# Reshaping a nanobody against a RelE/ParE family toxin

The target was a type II toxin-antitoxin system RelE/ParE family toxin from Betaproteobacteria, possibly a single domain of it.

Target sequence: MKIQLLSTAFADIAEAQMFYEQQQKDLGVYFQDAIFADIDSLIVYAGVHSQFFGFYRALSKIFPYAIYYKVEAESVIVWHILDCRARPTHIKRMLKN

Starting nanobody: QVKLEESGGGSVQAGGSLRLSCAASGHTSGFKIMGWFRQVPGKEREGVARIYRTYNFPWYADSVRDRFTISQDNAKNTVYLQMNSLKLEDTAIYYCTLGRGGGLFSSSPWDVWGQGTQVTVSS

All structures and binding outcomes here were computed, not measured. Numbering is sequential along each chain and follows no antibody scheme.

The nanobody sat on a largely helical face. In CDR2, Tyr55 and Phe57 covered a hydrophobic patch around target Phe10 and Phe36, Tyr52 touched Phe36, and Trp59 rested on Val29. Binder Arg50 formed a salt bridge with target Asp33, while Lys32, Tyr52 and Tyr55 converged on target Asp40. From CDR3, Leu104 and Ser106 reached target Tyr30 and Asp26, respectively.

Each trial altered the current lead, the best design so far. Changed residues are always the binder's, and the residues they contact are the target's.

## Trial 1: Gly102 to Phe

Gly102, in CDR3, only grazed Asp33. The predicted effect of phenylalanine on binding was neutral. It lay against Tyr30, Asp33 and Ala34 and made a backbone hydrogen bond to Asp33, but binder Leu104 lost Tyr30, perhaps cancelling the gain.

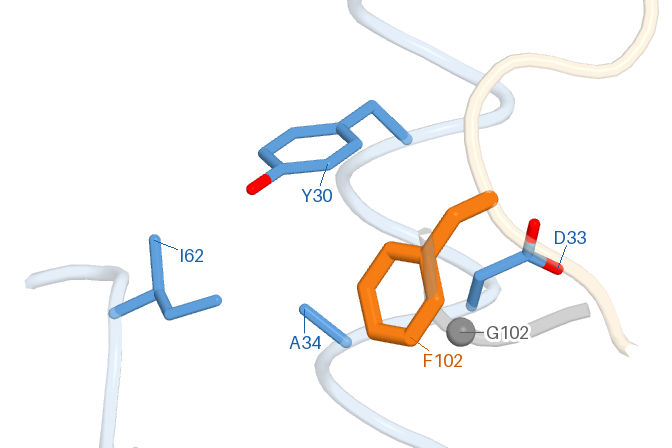
Gly102 to Phe near Tyr30, Asp33 and Ala34, with the old side chain gray, the new one orange and target residues blue. The close-ups each come from a single predicted structure, whose polar contacts are dashed; only those that persist from model to model count as bonds in the text.

## Trial 2: Gly102 to Thr, Leu104 to Gly

Gly102 skimmed Asp33, and Leu104 leaned on Tyr30. Carrying both changes, the modelled complex appeared more stable, and it became the current lead. Thr102 found no lasting partner, while the Gly104 backbone hydrogen-bonded to Asp33. Glycine may have let the loop approach that carboxylate, though neither change was tried alone.

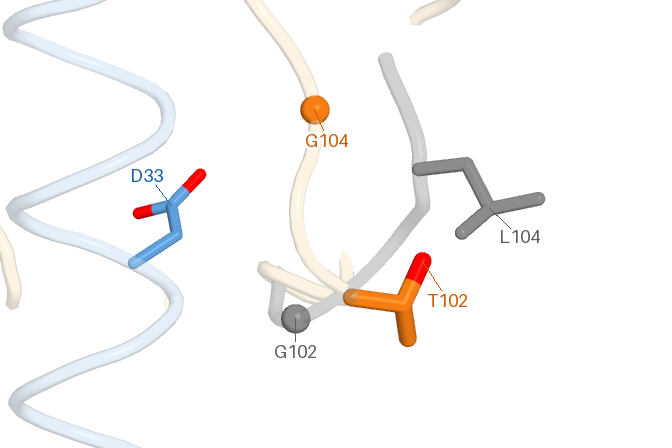
Gly102 to Thr and Leu104 to Gly near Asp33, with the old binder overlaid on the new pose.

## Trial 3: Gly103 to Val

Gly103 brushed Tyr30 and Asp33. The valine variant was modelled as a weaker binder. Val103 did rest on Tyr30, but its branched side chain may have restricted a loop that needed to bend.

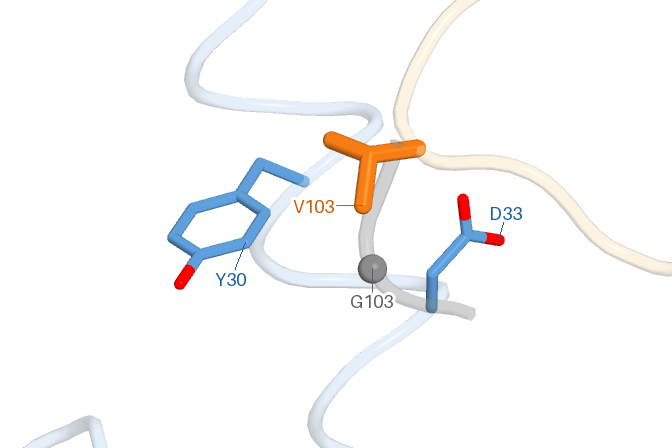
Gly103 to Val beside Tyr30 and Asp33.

## Trial 4: Phe105 to Tyr

Phe105, also in CDR3, lay against Val29. Relative to the current lead, tyrosine lowered predicted affinity. It merely grazed Asp26, and binder Arg50 also lost Val29. The added hydroxyl may have suited that nonpolar spot poorly.

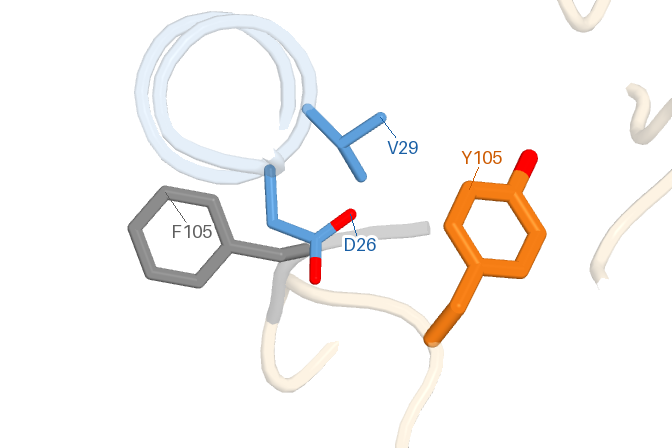
Phe105 to Tyr near Asp26 and Val29, with the old binder overlaid on the new pose.

## Trial 5: Ser107 to Pro

Ser107 in CDR3 had no consistent target contact. According to the model, proline likely enhanced binding, and it was carried forward. Pro107 had no such contact either, so any benefit was presumably indirect, perhaps from stiffening the loop.

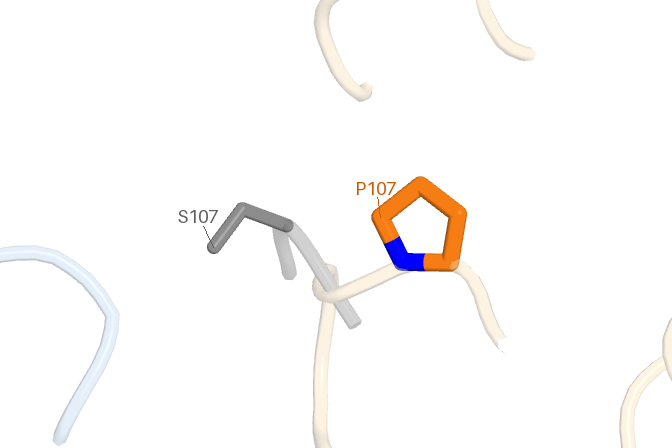
Ser107 to Pro, with no target residue near enough to draw.

## Trial 6: Ile33 to Leu, Thr102 to Gly

Ile33 in CDR1 grazed Asp33, and Thr102 by now skimmed Tyr30 and Asp33. The pair's computed effect was neutral, leaving the current lead in place. Both new residues stayed at the fringe of Asp33, and binder Phe105 lost a contact it had acquired with Asp26.

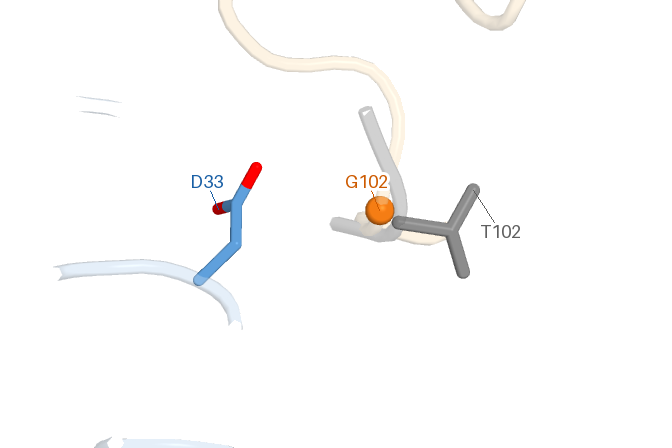
Thr102 to Gly beside Asp33.

## Trial 7: Thr54 to Leu, Phe57 to Trp

In CDR2, Thr54 brushed Asp40, while Phe57 nestled among Phe10, Ile13, Ala14, Gln32 and Phe36. With both changes, the predicted complex looked less stable. Trp57 kept those partners and hydrogen-bonded to Gln17, Leu54 stayed peripheral, and binder Tyr55 lost Ile39. The larger ring may have nudged its neighbor, but leucine could also have been responsible.

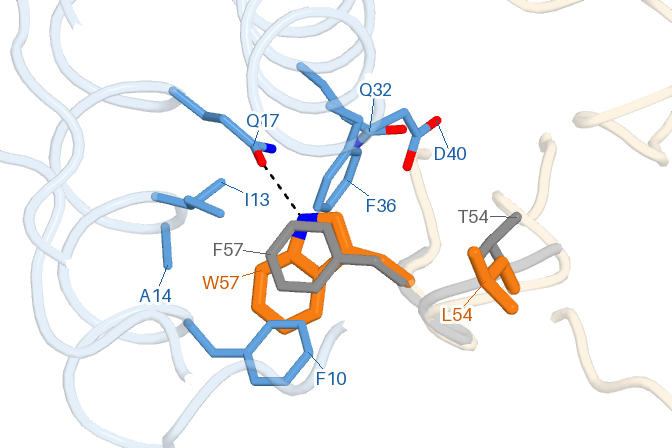
Thr54 to Leu and Phe57 to Trp amid Phe10, Gln17, Phe36 and Asp40.

## Trial 8: Phe57 to Asn

Phe57, spanning the patch from Phe10 to Phe36, was changed alone. The asparagine variant was predicted to bind more weakly. Only the Phe36 contact survived, suggesting that a small polar side chain could not cover this hydrophobic surface.

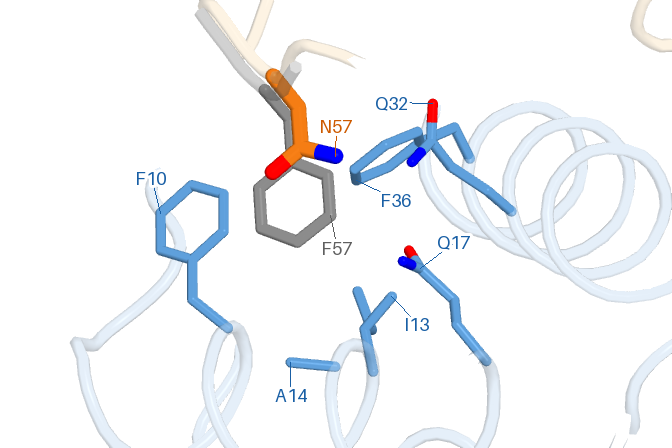
Phe57 to Asn facing Phe10, Ile13, Ala14 and Phe36.

## Trial 9: Arg50 to Tyr, Tyr52 to Met

Arg50 touched Val29, hydrogen-bonded to Gln32 and paired with Asp33. Tyr52 touched Phe36 and hydrogen-bonded to Asp40. Together the changes sharply lowered predicted affinity. The pose shifted, with Tyr50 bonding to Gln32 and Met52 lying on Gln32 and Phe36. Neither engaged an aspartate, so losing those polar anchors probably contributed.

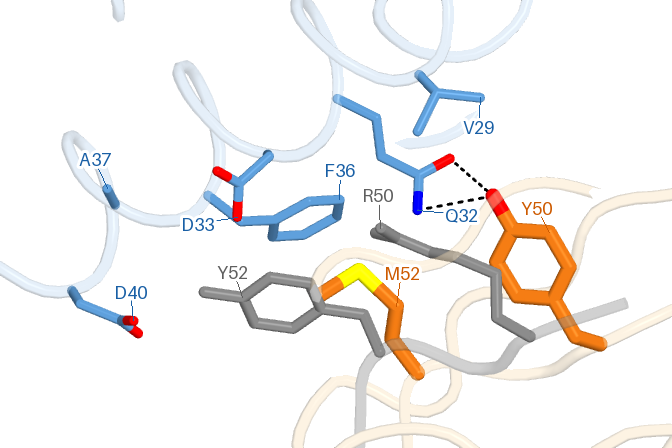
Arg50 to Tyr and Tyr52 to Met near Gln32, Asp33, Phe36 and Asp40.

## Trial 10: Tyr52 to Phe, Tyr55 to Glu

Both tyrosines hydrogen-bonded to Asp40 and touched Phe36, and Tyr55 also covered Leu5, Phe10 and Ile39. The model indicated greatly diminished binding. No reliable pose emerged. Plausibly, removing both hydroxyls while placing a negative charge near Asp40 and the hydrophobic patch was too costly.

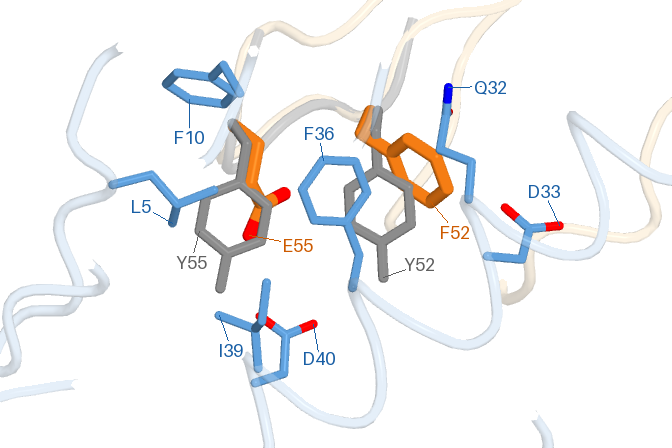
Tyr52 to Phe and Tyr55 to Glu near Phe36 and Asp40, with the variant overlaid on the earlier pose.

## Trial 11: Phe57 to Asn, Gly101 to Gln

Phe57 filled its hydrophobic site, and Gly101 in CDR3 skimmed Asp33. The predicted effect was strongly detrimental. Asn57 held only Phe36 and a hydrogen bond to Gln32, while binder Arg50 lost its bond to Gln32. Gln101 found no stable contact, yet apparently deepened the loss seen with Asn57 alone.

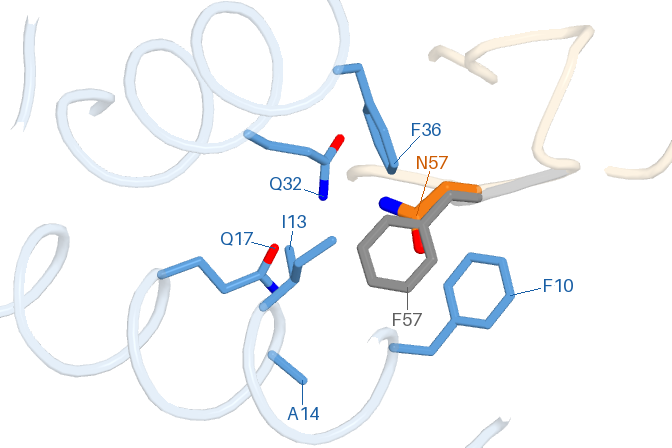
Phe57 to Asn near Phe10, Gln32 and Phe36.

## Trial 12: Ile33 to Leu

Ile33 had only a glancing contact with Asp33. With leucine, the modelled complex appeared about as stable as the current lead, which was retained. Leu33 was equally peripheral, and binder Phe105 again left Asp26 at no evident cost.

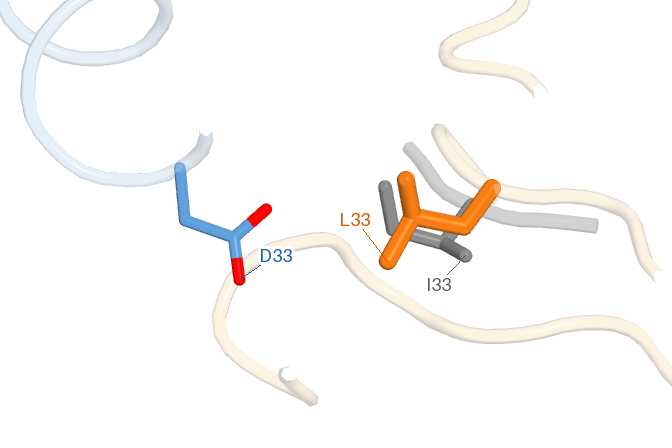
Ile33 to Leu beside target Asp33.

## Trial 13: Arg50 to Ala, Tyr55 to Trp

Arg50 engaged Val29, Gln32 and Asp33, while Tyr55 linked the hydrophobic patch to Asp40. This variant was modelled as a far weaker binder. It could not be placed with confidence. Alanine cannot form the salt bridge, a plausible cause that this pairing did not isolate.

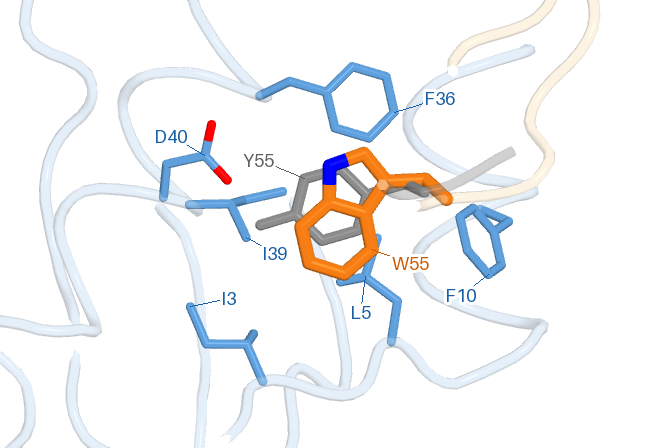
Tyr55 to Trp near Leu5, Phe10, Phe36 and Asp40.

## Trial 14: Phe57 to Val, Phe105 to His

Phe57 sat between Phe10 and Phe36, and Phe105 against Asp26. Predicted affinity fell far below the current lead's. His105 kept Asp26, but Val57 lost Ile13, Ala14 and Gln32, and binder Trp59 came away from Gln17 and Glu21. Valine was probably too short, although histidine may have shared the blame.

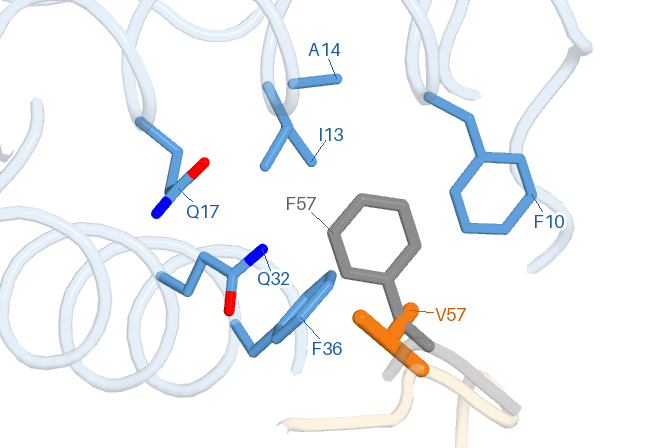
Phe57 to Val facing Phe10, Ile13, Ala14 and Phe36.

## Trial 15: Trp59 to Tyr, Gly101 to Lys

Trp59 in CDR2 spread over Gln17, Glu21, Gly28 and Val29, while Gly101 grazed Asp33. By the model's account, the pair likely diminished binding. Tyr59 gained a hydrogen bond to Glu21 but lost Gly28, and Lys101 found no partner. Binder Tyr52 and Gly104 lost their bonds to Asp40 and Asp33, which may explain the decline.

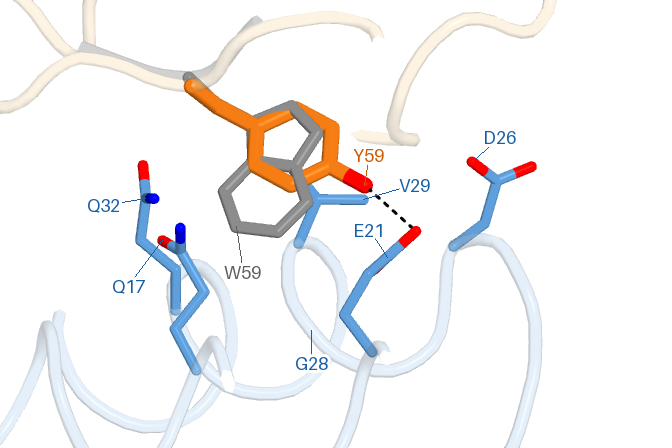
Trp59 to Tyr among Gln17, Glu21, Gly28 and Val29.

## Trial 16: Gly30 to Ser, Thr102 to Gly

Gly30 in CDR1 had no persistent contact, and Thr102 brushed Tyr30 and Asp33. The computed effect was favorable, making this the current lead. Ser30 stayed clear of the target, but the Gly102 and Gly103 backbones both bonded to Asp33, and framework Arg65 reached Met18. The glycine run may have wrapped the carboxylate better. However, Gly102 had brought no gain in trial 6, so Ser30 may have helped indirectly.

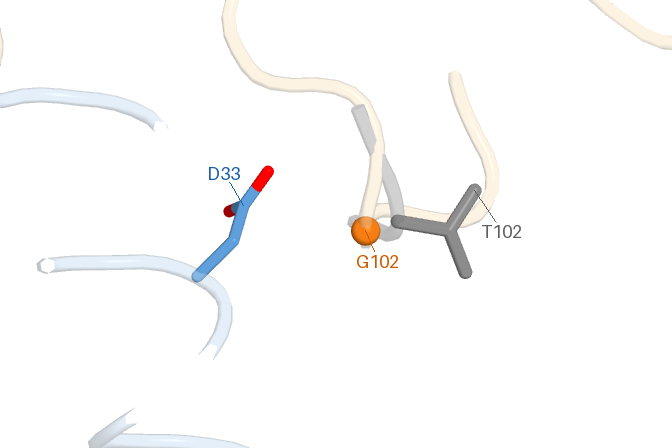
Thr102 to Gly next to Asp33.

## Trial 17: Arg100 to Leu, Gly104 to Leu

In CDR3, Arg100 had no regular partner, while the Gly104 backbone bonded to Asp33. Carrying both leucines, the predicted complex appeared less stable. Leu104 traded that bond for contact with Asp26, Leu100 made no lasting contact, and binder Trp59 lost Met18. This fitted a preference for glycine at 104 without isolating it.

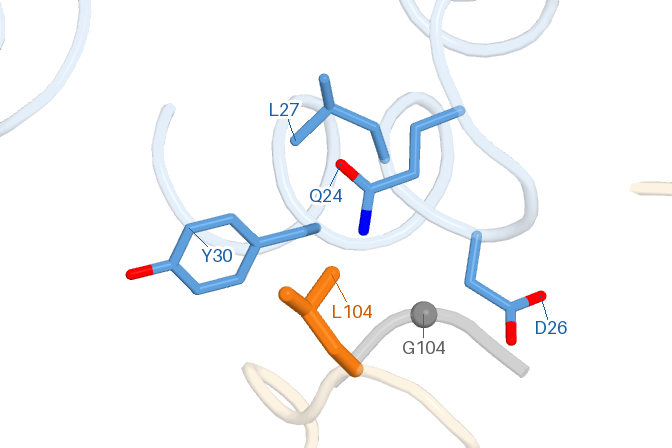
Gly104 to Leu near Asp26 and Tyr30, with the old binder overlaid on the new pose.

## Trial 18: Tyr55 to Trp

Tyr55 touched Leu5, Phe10 and Phe36 and hydrogen-bonded to Asp40. The tryptophan variant was modelled as binding about equally well and was not adopted. Trp55 kept the bond and added Ile3 and Ile39, so an aromatic hydrogen-bond donor seemed sufficient. That pointed to Ala50 as the likelier problem in trial 13.

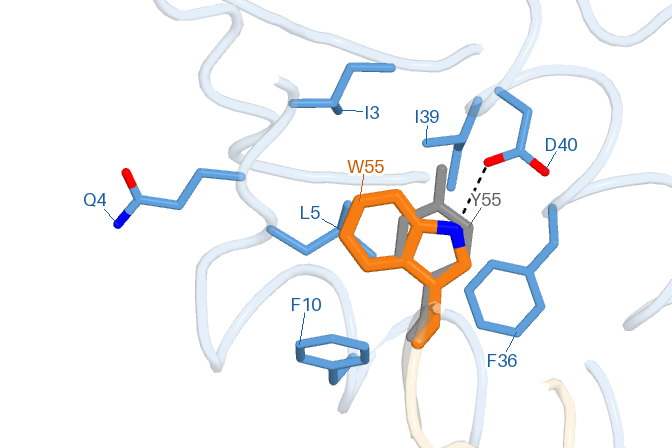
Tyr55 to Trp among Ile3, Leu5, Phe10, Phe36, Ile39 and Asp40.

## Trial 19: Tyr55 to Phe, Phe57 to Met

Both rings covered Phe10 and Phe36, with Tyr55 also bonding to Asp40. The changes greatly lowered predicted affinity. Phe55 kept its packing but could not make that bond, Met57 retained all of Phe57's partners, and binder Arg65 lost Met18. Either the missing hydroxyl or the missing ring at 57 could have mattered.

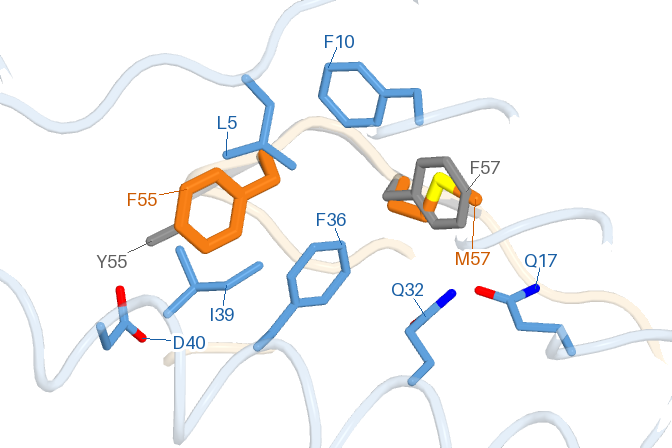
Tyr55 to Phe and Phe57 to Met near Phe10, Phe36 and Asp40.

## The resulting design and what the target favors

The best design came from trial 16 and differed from the start by Gly30 to Ser, Leu104 to Gly and Ser107 to Pro. It was predicted to bind far better, with a confidently modelled interface.

Final sequence: QVKLEESGGGSVQAGGSLRLSCAASGHTSSFKIMGWFRQVPGKEREGVARIYRTYNFPWYADSVRDRFTISQDNAKNTVYLQMNSLKLEDTAIYYCTLGRGGGGFSPSPWDVWGQGTQVTVSS

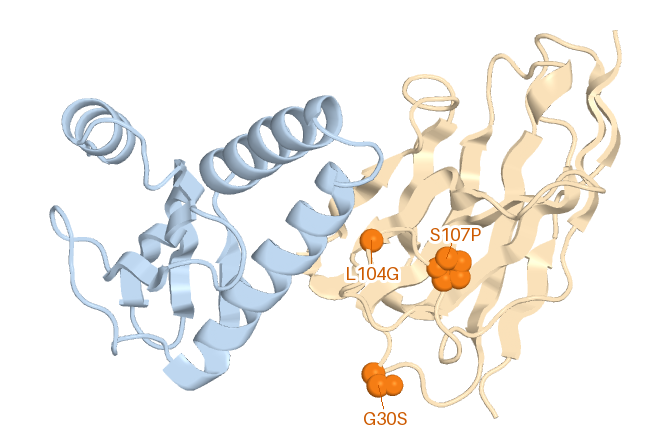
The final complex, with the target pale blue, the binder pale orange and side chains that differ from the start as orange spheres.

The predictions favor an aromatic CDR2 over the target's Phe10 and Phe36 patch: phenylalanine at 57, and tyrosine or tryptophan at 55 to donate a hydrogen bond to Asp40. Binder Lys32 and Tyr52 also hold Asp40, while Trp59 covers the surface from Gln17 to Val29. Target Asp33 is best met by Arg50 and the backbone of glycines 102 to 104, with Phe105 and Pro107 kept further along the loop.

They disfavor small or polar residues at 57, valine at 103, tyrosine at 105, and combinations that strip partners from either aspartate. Extra hydrophobic contact alone was not enough to improve predicted binding.